Side-chain changes in a helical minibinder against an Aha1-like domain

The surface that the binder covers is mostly the face of a beta sheet, bordered by a short helix and loops, on the Activator of Hsp90 ATPase homologue 1/2-like C-terminal domain-containing protein. Acidic and nonpolar side chains lie across it, and the 73-residue binder meets them with two helices.

Target sequence: MSEHVTAVPATTGQGESPAPAEDLMLVITREFQAPITRVWSALTDPDQATAWWGPRGFHTPRQSIDADLEIGGLYRACMVHDSTGEEQWWSGVHTDIEPPNLLVFTHAWDKPDGTRGFETEVTFQLDEIDGGTRMTFIQGPFDTIDNRDGHGVGWRESFDRLAEHLRRGA

Starting binder sequence: SEEIREQIRAAFRRFRYIKRLIEARVAAELEALAENGEDTPENREEVRAAGRKVLRRVRRPTVDRLLELQARL

Modelled complex:
């Protein structure tokens, strides 16, 4: 997941209404040719998360992951830029877990001053389908459409990596 | 296609509203446990688990509806 570094867009003045929260939701649907239990393990097993978590050009070191897979349990991890070593830490709290179908947690990036940034809710819903698993990913509401779209690019790249991981028999 | 986008927005709006109602009811039930001298970890978890179960029953059809609507865009 990467946020776009945006120059301040040209301010159009105050002629537009703020985007309603409903327009600030990210929804991604993917289908994987893998059983639902393998997809669930890829989402929840920290050893597997290192294979796929993050957009192209980033990796998540196993030792950065502190995960407590229970309701109320923390998750904390770091994406590291492959070329520069820049670290992007995030954290959240699991709010619902119903194996193998539902994983819900809060998500926020660390700000440079060490405080938590803008918080969203992340939902992974898995359904068995003929020949595999359908994953519905929902995150939001974001603060801006640009931030939503930037996260969308990052997550789609990460889910491409997840598909590759699943094809290798993880 | 703007009509479908409006239906997607309405689905999210309804879900967020219902989620807030469920969360408020859970909070009120937890407070009632304390007032009645029934505030144990087991009773608190029972209240929270019931709330999660109700929320799942709302979330599932919402997600299914969103998938249907997105396929029509």
């Amino acid at each position: 997941m990467s946020e776009h570094v945006t120059a301040v867009p040209a301010t159009t003045g105050q002629g537009e209404s703020p985007a309603p929260a409903e327009d600030l939701m990210l929804v991604i649907t993917r289908e994987f040719q893998a059983p639902i239990t393998r997809v669930w393990s890829a989402l929840t097993d920290p050893d597997q998360a290192t294979a796929w978590w993050g957009p192209r050009g980033f990796h998540t070191p196993r030792q950065s992951i502190d995960a407590d897979l229970e309701i109320g349990g923390l998750y904390r991890a770091c994406m590291v830029h492959d070329s520069t070593g820049e670290e992007q830490w995030w954290s959240g709290v699991h709010t619902d877990i119903e194996p193998p179908n539902l994983l819900v947690f809060t998500h926020a990036w660390d700000k440079p001053d060490g405080t938590r940034g803008f918080e969203t809710e992340v939902t992974f819903q898995l359904d068995e389908i003929d020949g595999g698993t359908r994953m519905t990913f929902i995150q939001g509401p974001f603060d801006t459409i640009d931030n939503r779209d930037g996260h969308g690019v990052g997550w789609r790249e990460s889910f491409d990596r997840l598909a590759e991981h699943l094809r290798r028999g993880a | 296609s703007e009509e479908i986008r409006e239906q997607i927005r309405a689905a999210f709006r309804r879900f967020r509203y219902i989620k807030r109602l469920i969360e408020a009811r859970v909070a009120a039930e937890l407070e009632a446990l304390a007032e009645n001298g029934e505030d144990t970890p087991e009773n608190r978890e029972e209240v929270r688990a019931a709330g999660r179960k109700v929320l799942r029953r709302v979330r599932r059809p919402t997600v299914d509806r969103l998938l249907e609507l997105q396929a029509r865009l």

All structures here are computed, and every effect on binding is a judgment drawn from a modelled interface rather than a measurement. Each variant is made from, and compared with, the best design so far, called the baseline. Mutations are always in the binder.

Variant 1. Arg59Tyr replaces an arginine in helix 2 that only grazes the target's Asp96, Leu102, Val104, Glu121, Thr123 and Gln125. The variant is thought to leave the binder far less able to bind. No reliable pose emerges, so the tyrosine's contacts are unknown. A flexible cation may suit this partly acidic surface better than a rigid ring, even without close contact.

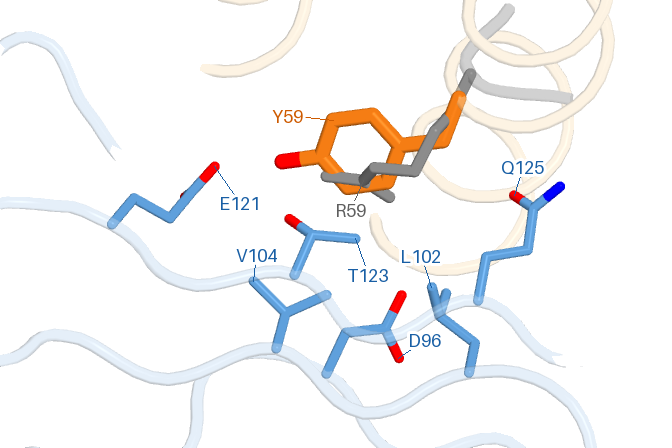
Arg59Tyr laid onto the baseline pose near Asp96, Leu102 and Glu121, with the old side chain gray, the new one orange and target residues blue. In every panel, a dashed line is a polar contact in that particular model; only those that persist from model to model count as bonds in the text.

Variant 2. Arg52His changes a helix 2 residue that lies against the target's Ile71 and Asp96. Predicted affinity is far lower than that of the baseline, and the binder cannot be placed with confidence. Histidine is shorter and mostly neutral, so it probably supplies neither the reach nor the charge that suits Asp96.

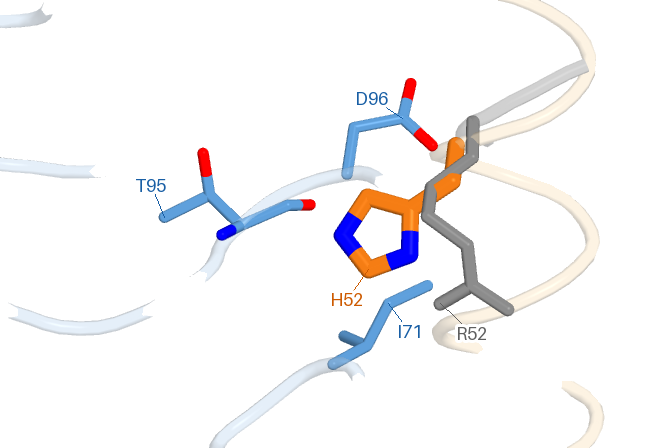
Arg52His beside the target's Ile71, Thr95 and Asp96.

Variant 3. Arg60His and Val63Leu are made together in helix 2. Arg60 rests on the target's Gln125 and forms a salt bridge with Asp127, while Val63 touches Gln125 and Thr136. Incorporating both is expected to reduce affinity sharply, and the pose becomes uncertain. Loss of the salt bridge or crowding by the larger leucine could be responsible, but this variant cannot separate them.

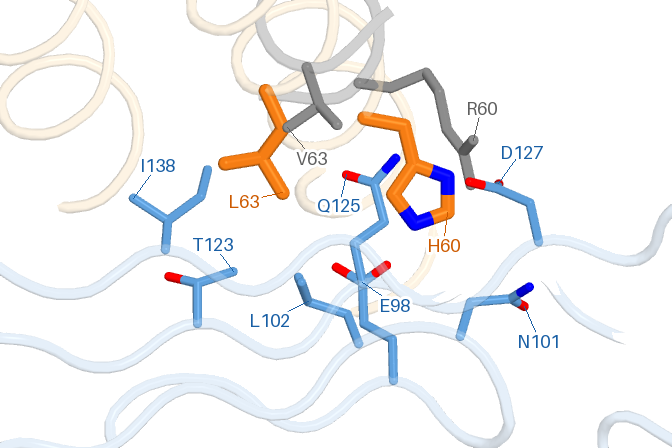
Arg60His and Val63Leu near the target's Gln125, Asp127 and Ile138.

Variant 4. Arg57Pro alters a helix 2 position with no lasting target contact. With proline in place, the target is predicted to be engaged far worse than by the baseline, and no dependable pose is found. Proline lacks the backbone NH needed for helical hydrogen bonding, so it may distort the segment that presents the binder's Arg56 and Arg60.

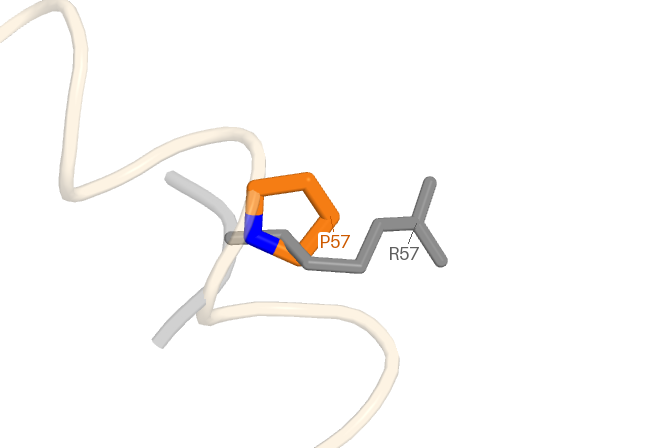
Arg57Pro laid onto the baseline pose, with no target residue close enough to draw.

Variant 5. Leu67Pro changes a residue late in helix 2 that packs against the target's Thr29 and Arg134. The computed outcome for binding is a decline. The binder adopts a different pose, in which Pro67 has no steady partner. Disturbance of the helix is a likely cause, perhaps compounded by the lost packing.

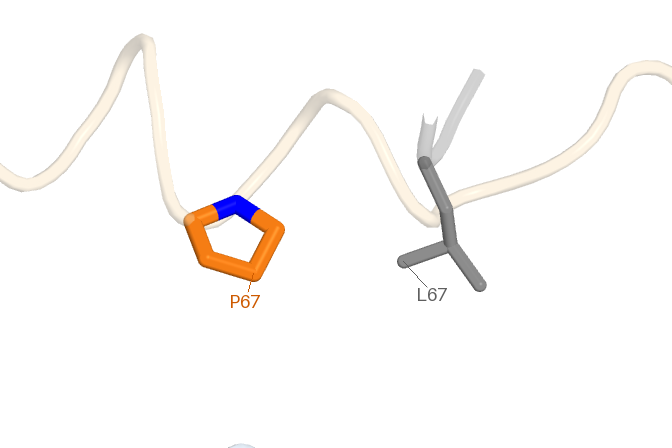
Leu67Pro with the old binder laid onto the new pose and no target residue within drawing range.

Variant 6. Asn36Ala, at the end of helix 1, is combined with Arg57Pro; neither original residue keeps a contact with the target. The pair is thought to leave the binder much less able to bind, with no trustworthy pose. Arg57Pro alone gives the same kind of result, so little can be learned about the alanine except that it offers no rescue.

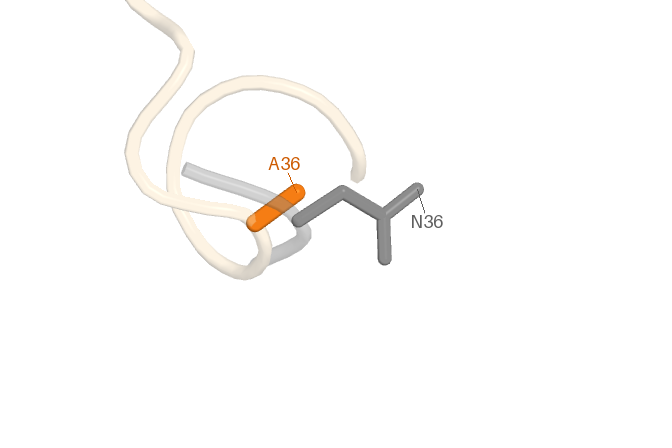
Asn36Ala laid onto the baseline pose, with no target residue near enough to show.

Variant 7. Arg9Phe and Arg59Phe put an aromatic ring in each helix. Arg9 lies against the target's Glu22 and Asp23 and pairs its charge with Asp23, while Arg59 brushes the sheet. Modelled affinity falls far below the baseline, and the docking is unresolved. Both mutations remove positive charge near acidic groups, and the second resembles Arg59Tyr, but their separate shares are unknown.

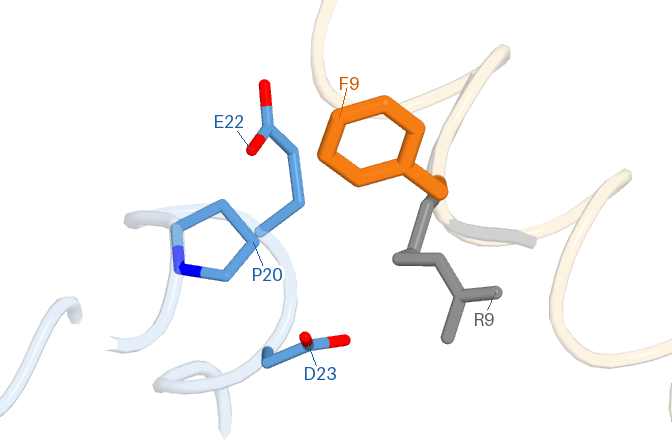
Arg9Phe laid onto the baseline pose beside the target's Pro20, Glu22 and Asp23.

Variant 8. Arg9Glu reverses the charge of the helix 1 residue that contacts the target's Glu22 and Asp23. Incorporating it is predicted to reduce affinity greatly, and no convincing pose is obtained. Glutamate would exchange a salt bridge for repulsion from two carboxylates. Both this result and the one with phenylalanine fit a preference for positive charge here.

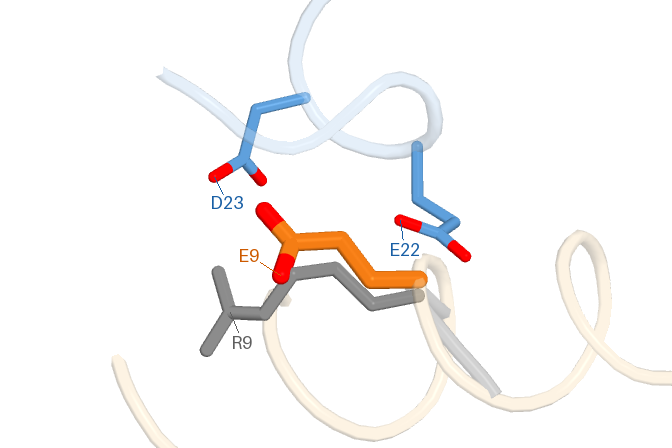
Arg9Glu laid onto the baseline pose next to the target's Glu22 and Asp23.

Variant 9. Arg16Leu replaces a helix 1 arginine that makes only glancing contact with the target's Ala21 and Pro141. With leucine in place, the target is predicted to be engaged far better than by the baseline. Leu16 packs against the target's Ala21 and Met25, and elsewhere the binder's Arg56 gains contact with the target's Leu102. The arginine had no salt bridge to lose, and a compact hydrophobic side chain probably covers this nonpolar patch more effectively. The variant becomes the baseline.

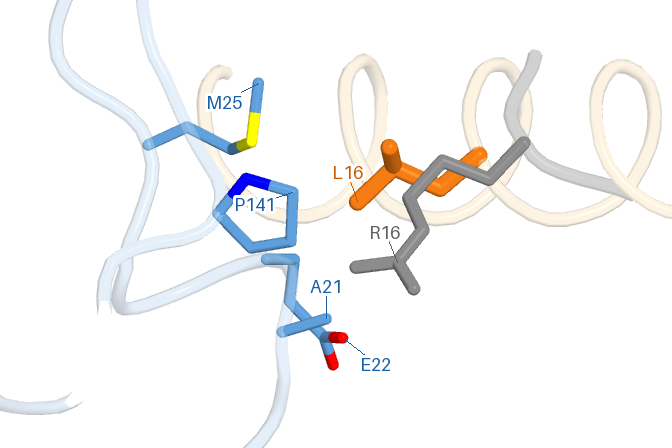
Arg16Leu among the target's Ala21, Glu22, Met25 and Pro141.

Variant 10. Ala50Gly and Gln70Leu both fall in helix 2. Ala50 has no steady target contact, whereas Gln70 touches the target's Val27 and hydrogen-bonds to Thr29. The computed outcome for binding is an improvement. Gly50 still has no partner, and Leu70 keeps the Val27 contact without the hydrogen bond. Leucine against valine is a plausible hydrophobic match, although neither mutation is tested alone and neither can take the credit. Both join Arg16Leu in the new baseline.

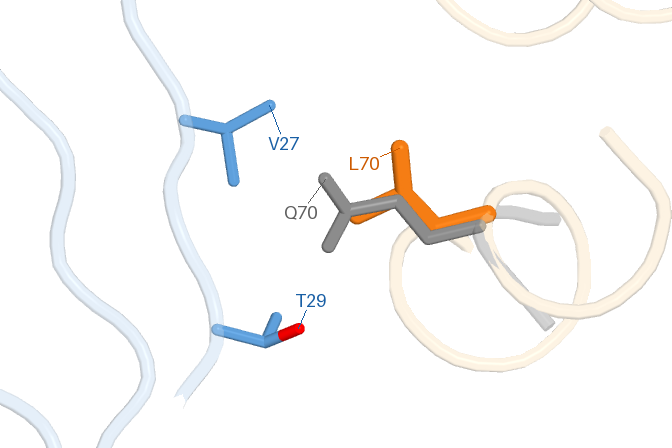
Gln70Leu beside the target's Val27 and Thr29.

Variant 11. Leu67Lys puts a charge where leucine now packs against the target's Arg134. The variant is thought to leave the binder less able to bind. Lys67 contacts the target's Gln125 and Asp127, forming a salt bridge with the latter, and binder residues 16, 52 and 56 gain some packing. However, the binder's Lys19 loses its salt bridge to Glu121, and Arg52 loses both its salt bridge and its packing with Asp96. The new charge pair seems to shift the interface at the expense of established ones, and the baseline is retained.

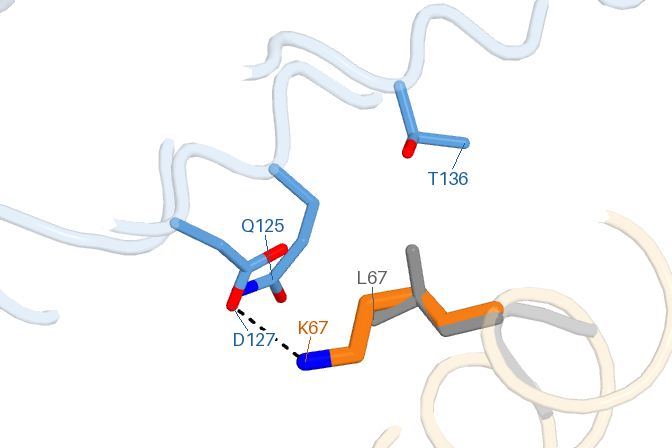
Leu67Lys near the target's Gln125, Asp127 and Thr136, with the old binder laid onto the new pose.

Variant 12. Lys19Thr changes the helix 1 residue that forms a salt bridge with the target's Glu121. Predicted affinity is far lower than that of the baseline, and the binder finds no well-defined position. Threonine is short, neutral and less suited to a helix, so it probably cannot replace the lysine's long reach to the carboxylate.

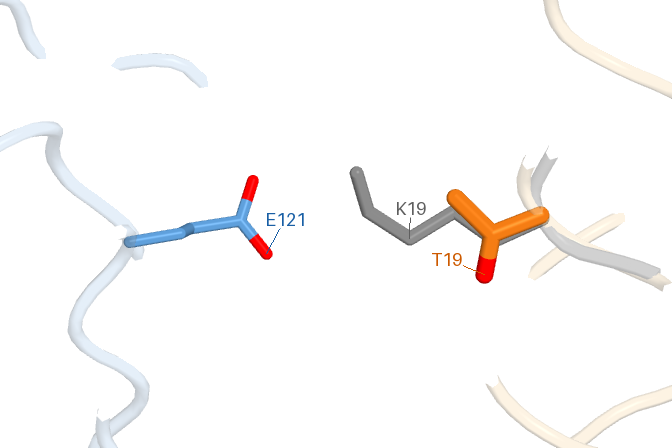
Lys19Thr laid onto the baseline pose opposite the target's Glu121.

Variant 13. Phe12Leu is combined with Arg60Gln. In helix 1, Phe12 sits against the target's Glu22, Met25, Val27 and Ile138, and in helix 2, Arg60 pairs with Asp127. Incorporating both is expected to reduce affinity steeply, leaving no reliable pose. Leucine may cover less of the hydrophobic patch and glutamine cannot form the salt bridge, so either could account for the result.

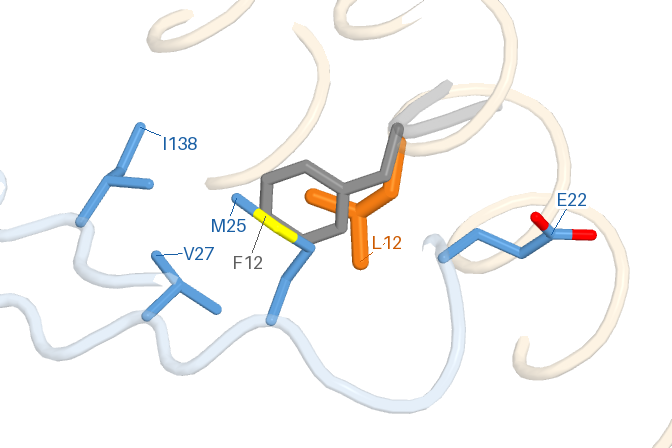
Phe12Leu laid onto the baseline pose among the target's Glu22, Met25, Val27 and Ile138.

Variant 14. Leu16Ile and Leu67Ala alter two leucines, the first in contact with the target's Ala21 and Met25 and the second with Arg134. With both in place, the target is predicted to be engaged about as well as by the baseline. Ile16 keeps the same partners, while Ala67 only skims the target's Thr29, Arg134 and Thr136. The binder's Arg60 gains packing on Gln125, and its Asp64 comes close to the like-charged Asp127 of the target. Unless opposing effects cancel, position 16 accepts either hydrophobic isomer and position 67 needs little bulk, which suggests that proline and lysine there do more than remove packing. Neither mutation is carried forward.

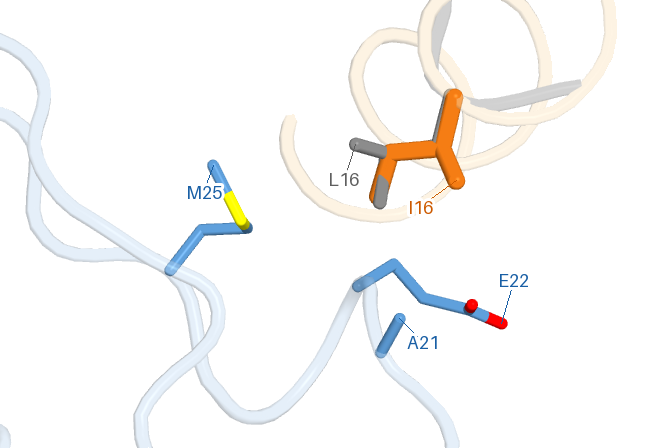
Leu16Ile beside the target's Ala21, Glu22 and Met25.

Variant 15. Arg56Tyr and Arg60Leu replace arginines one turn apart in helix 2. Arg56 forms salt bridges with the target's Asp96 and Glu98 and lies against Glu98 and Leu102, while Arg60 pairs with Asp127. The computed outcome for binding is a large decline, with no credible pose. Neither replacement can balance these acidic groups, a likely explanation that does not reveal which loss matters more.

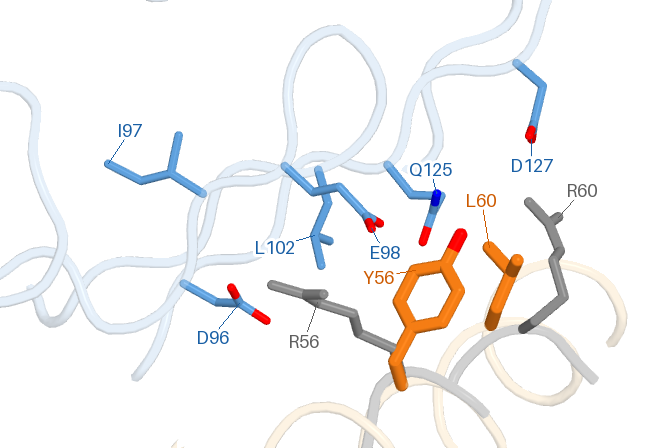
Arg56Tyr and Arg60Leu laid onto the baseline pose near the target's Asp96, Glu98, Leu102 and Asp127.

Variant 16. Arg60Asn changes only the arginine paired with the target's Asp127. The variant is thought to leave the binder far less able to bind, and its placement is uncertain. Asparagine is polar but short and uncharged. This single mutation supports the inference that position 60 needs a long cation, consistent with the double mutants carrying histidine, glutamine or leucine there.

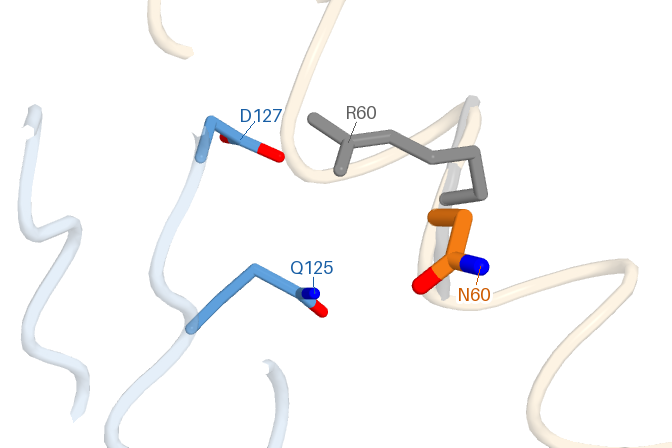
Arg60Asn laid onto the baseline pose beside the target's Gln125 and Asp127.

Variant 17. Phe12Leu is combined with Arg59Tyr. Phe12 contacts the target's Glu22, Met25, Val27 and Ile138, and Arg59 in this baseline packs against Leu102. Modelled affinity is far lower, and no pose can be trusted. Arg59Tyr alone has a similar effect on the starting design, so the cost of Phe12Leu itself remains unsettled.

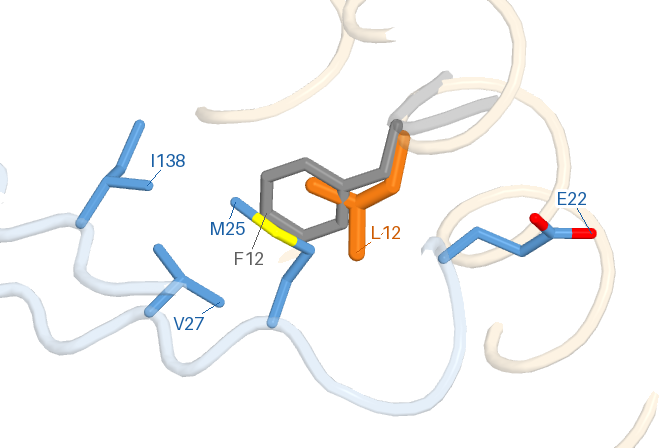
Phe12Leu laid onto the baseline pose, with the target's Glu22, Met25, Val27 and Ile138 drawn.

The best design overall is variant 10, which carries Arg16Leu, Ala50Gly and Gln70Leu. It has a confidently modelled interface and is predicted to bind far better than the starting design.

Final binder sequence: SEEIREQIRAAFRRFLYIKRLIEARVAAELEALAENGEDTPENREEVRAGGRKVLRRVRRPTVDRLLELLARL

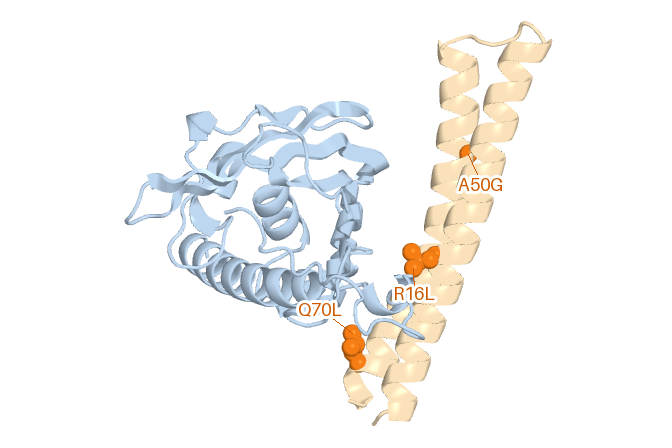
The final complex, with the target pale blue, the binder pale orange and side chains that differ from the start shown as orange spheres.

For this target, the predictions favor long, positively charged binder side chains opposite its acidic groups: Arg9 at Asp23, Arg13 at Glu22, Lys19 at Glu121, Arg52 at Asp96, Arg56 at Asp96 and Glu98, and Arg60 at Asp127. Single mutations support positions 9, 19, 52 and 60, whereas Arg56 is changed only in a pair and Arg13 is untested. Arginine is also favored over an aromatic ring at position 59, beside the target's Leu102.

Where the target is nonpolar, the predictions favor hydrophobic partners. The clearest case is leucine, or probably isoleucine, at binder position 16 against Ala21 and Met25. Phe12 over Met25, Val27 and Ile138, Val63 on Thr136 and Leu70 on Val27 complete the packing, though their individual contributions are not isolated, and position 67 appears to accept leucine or alanine. The changes to avoid, on these predictions, are proline in helix 2, neutralizing or reversing the charges that face the target's carboxylates, and adding a salt bridge, as with Lys67, that comes at the expense of existing ones.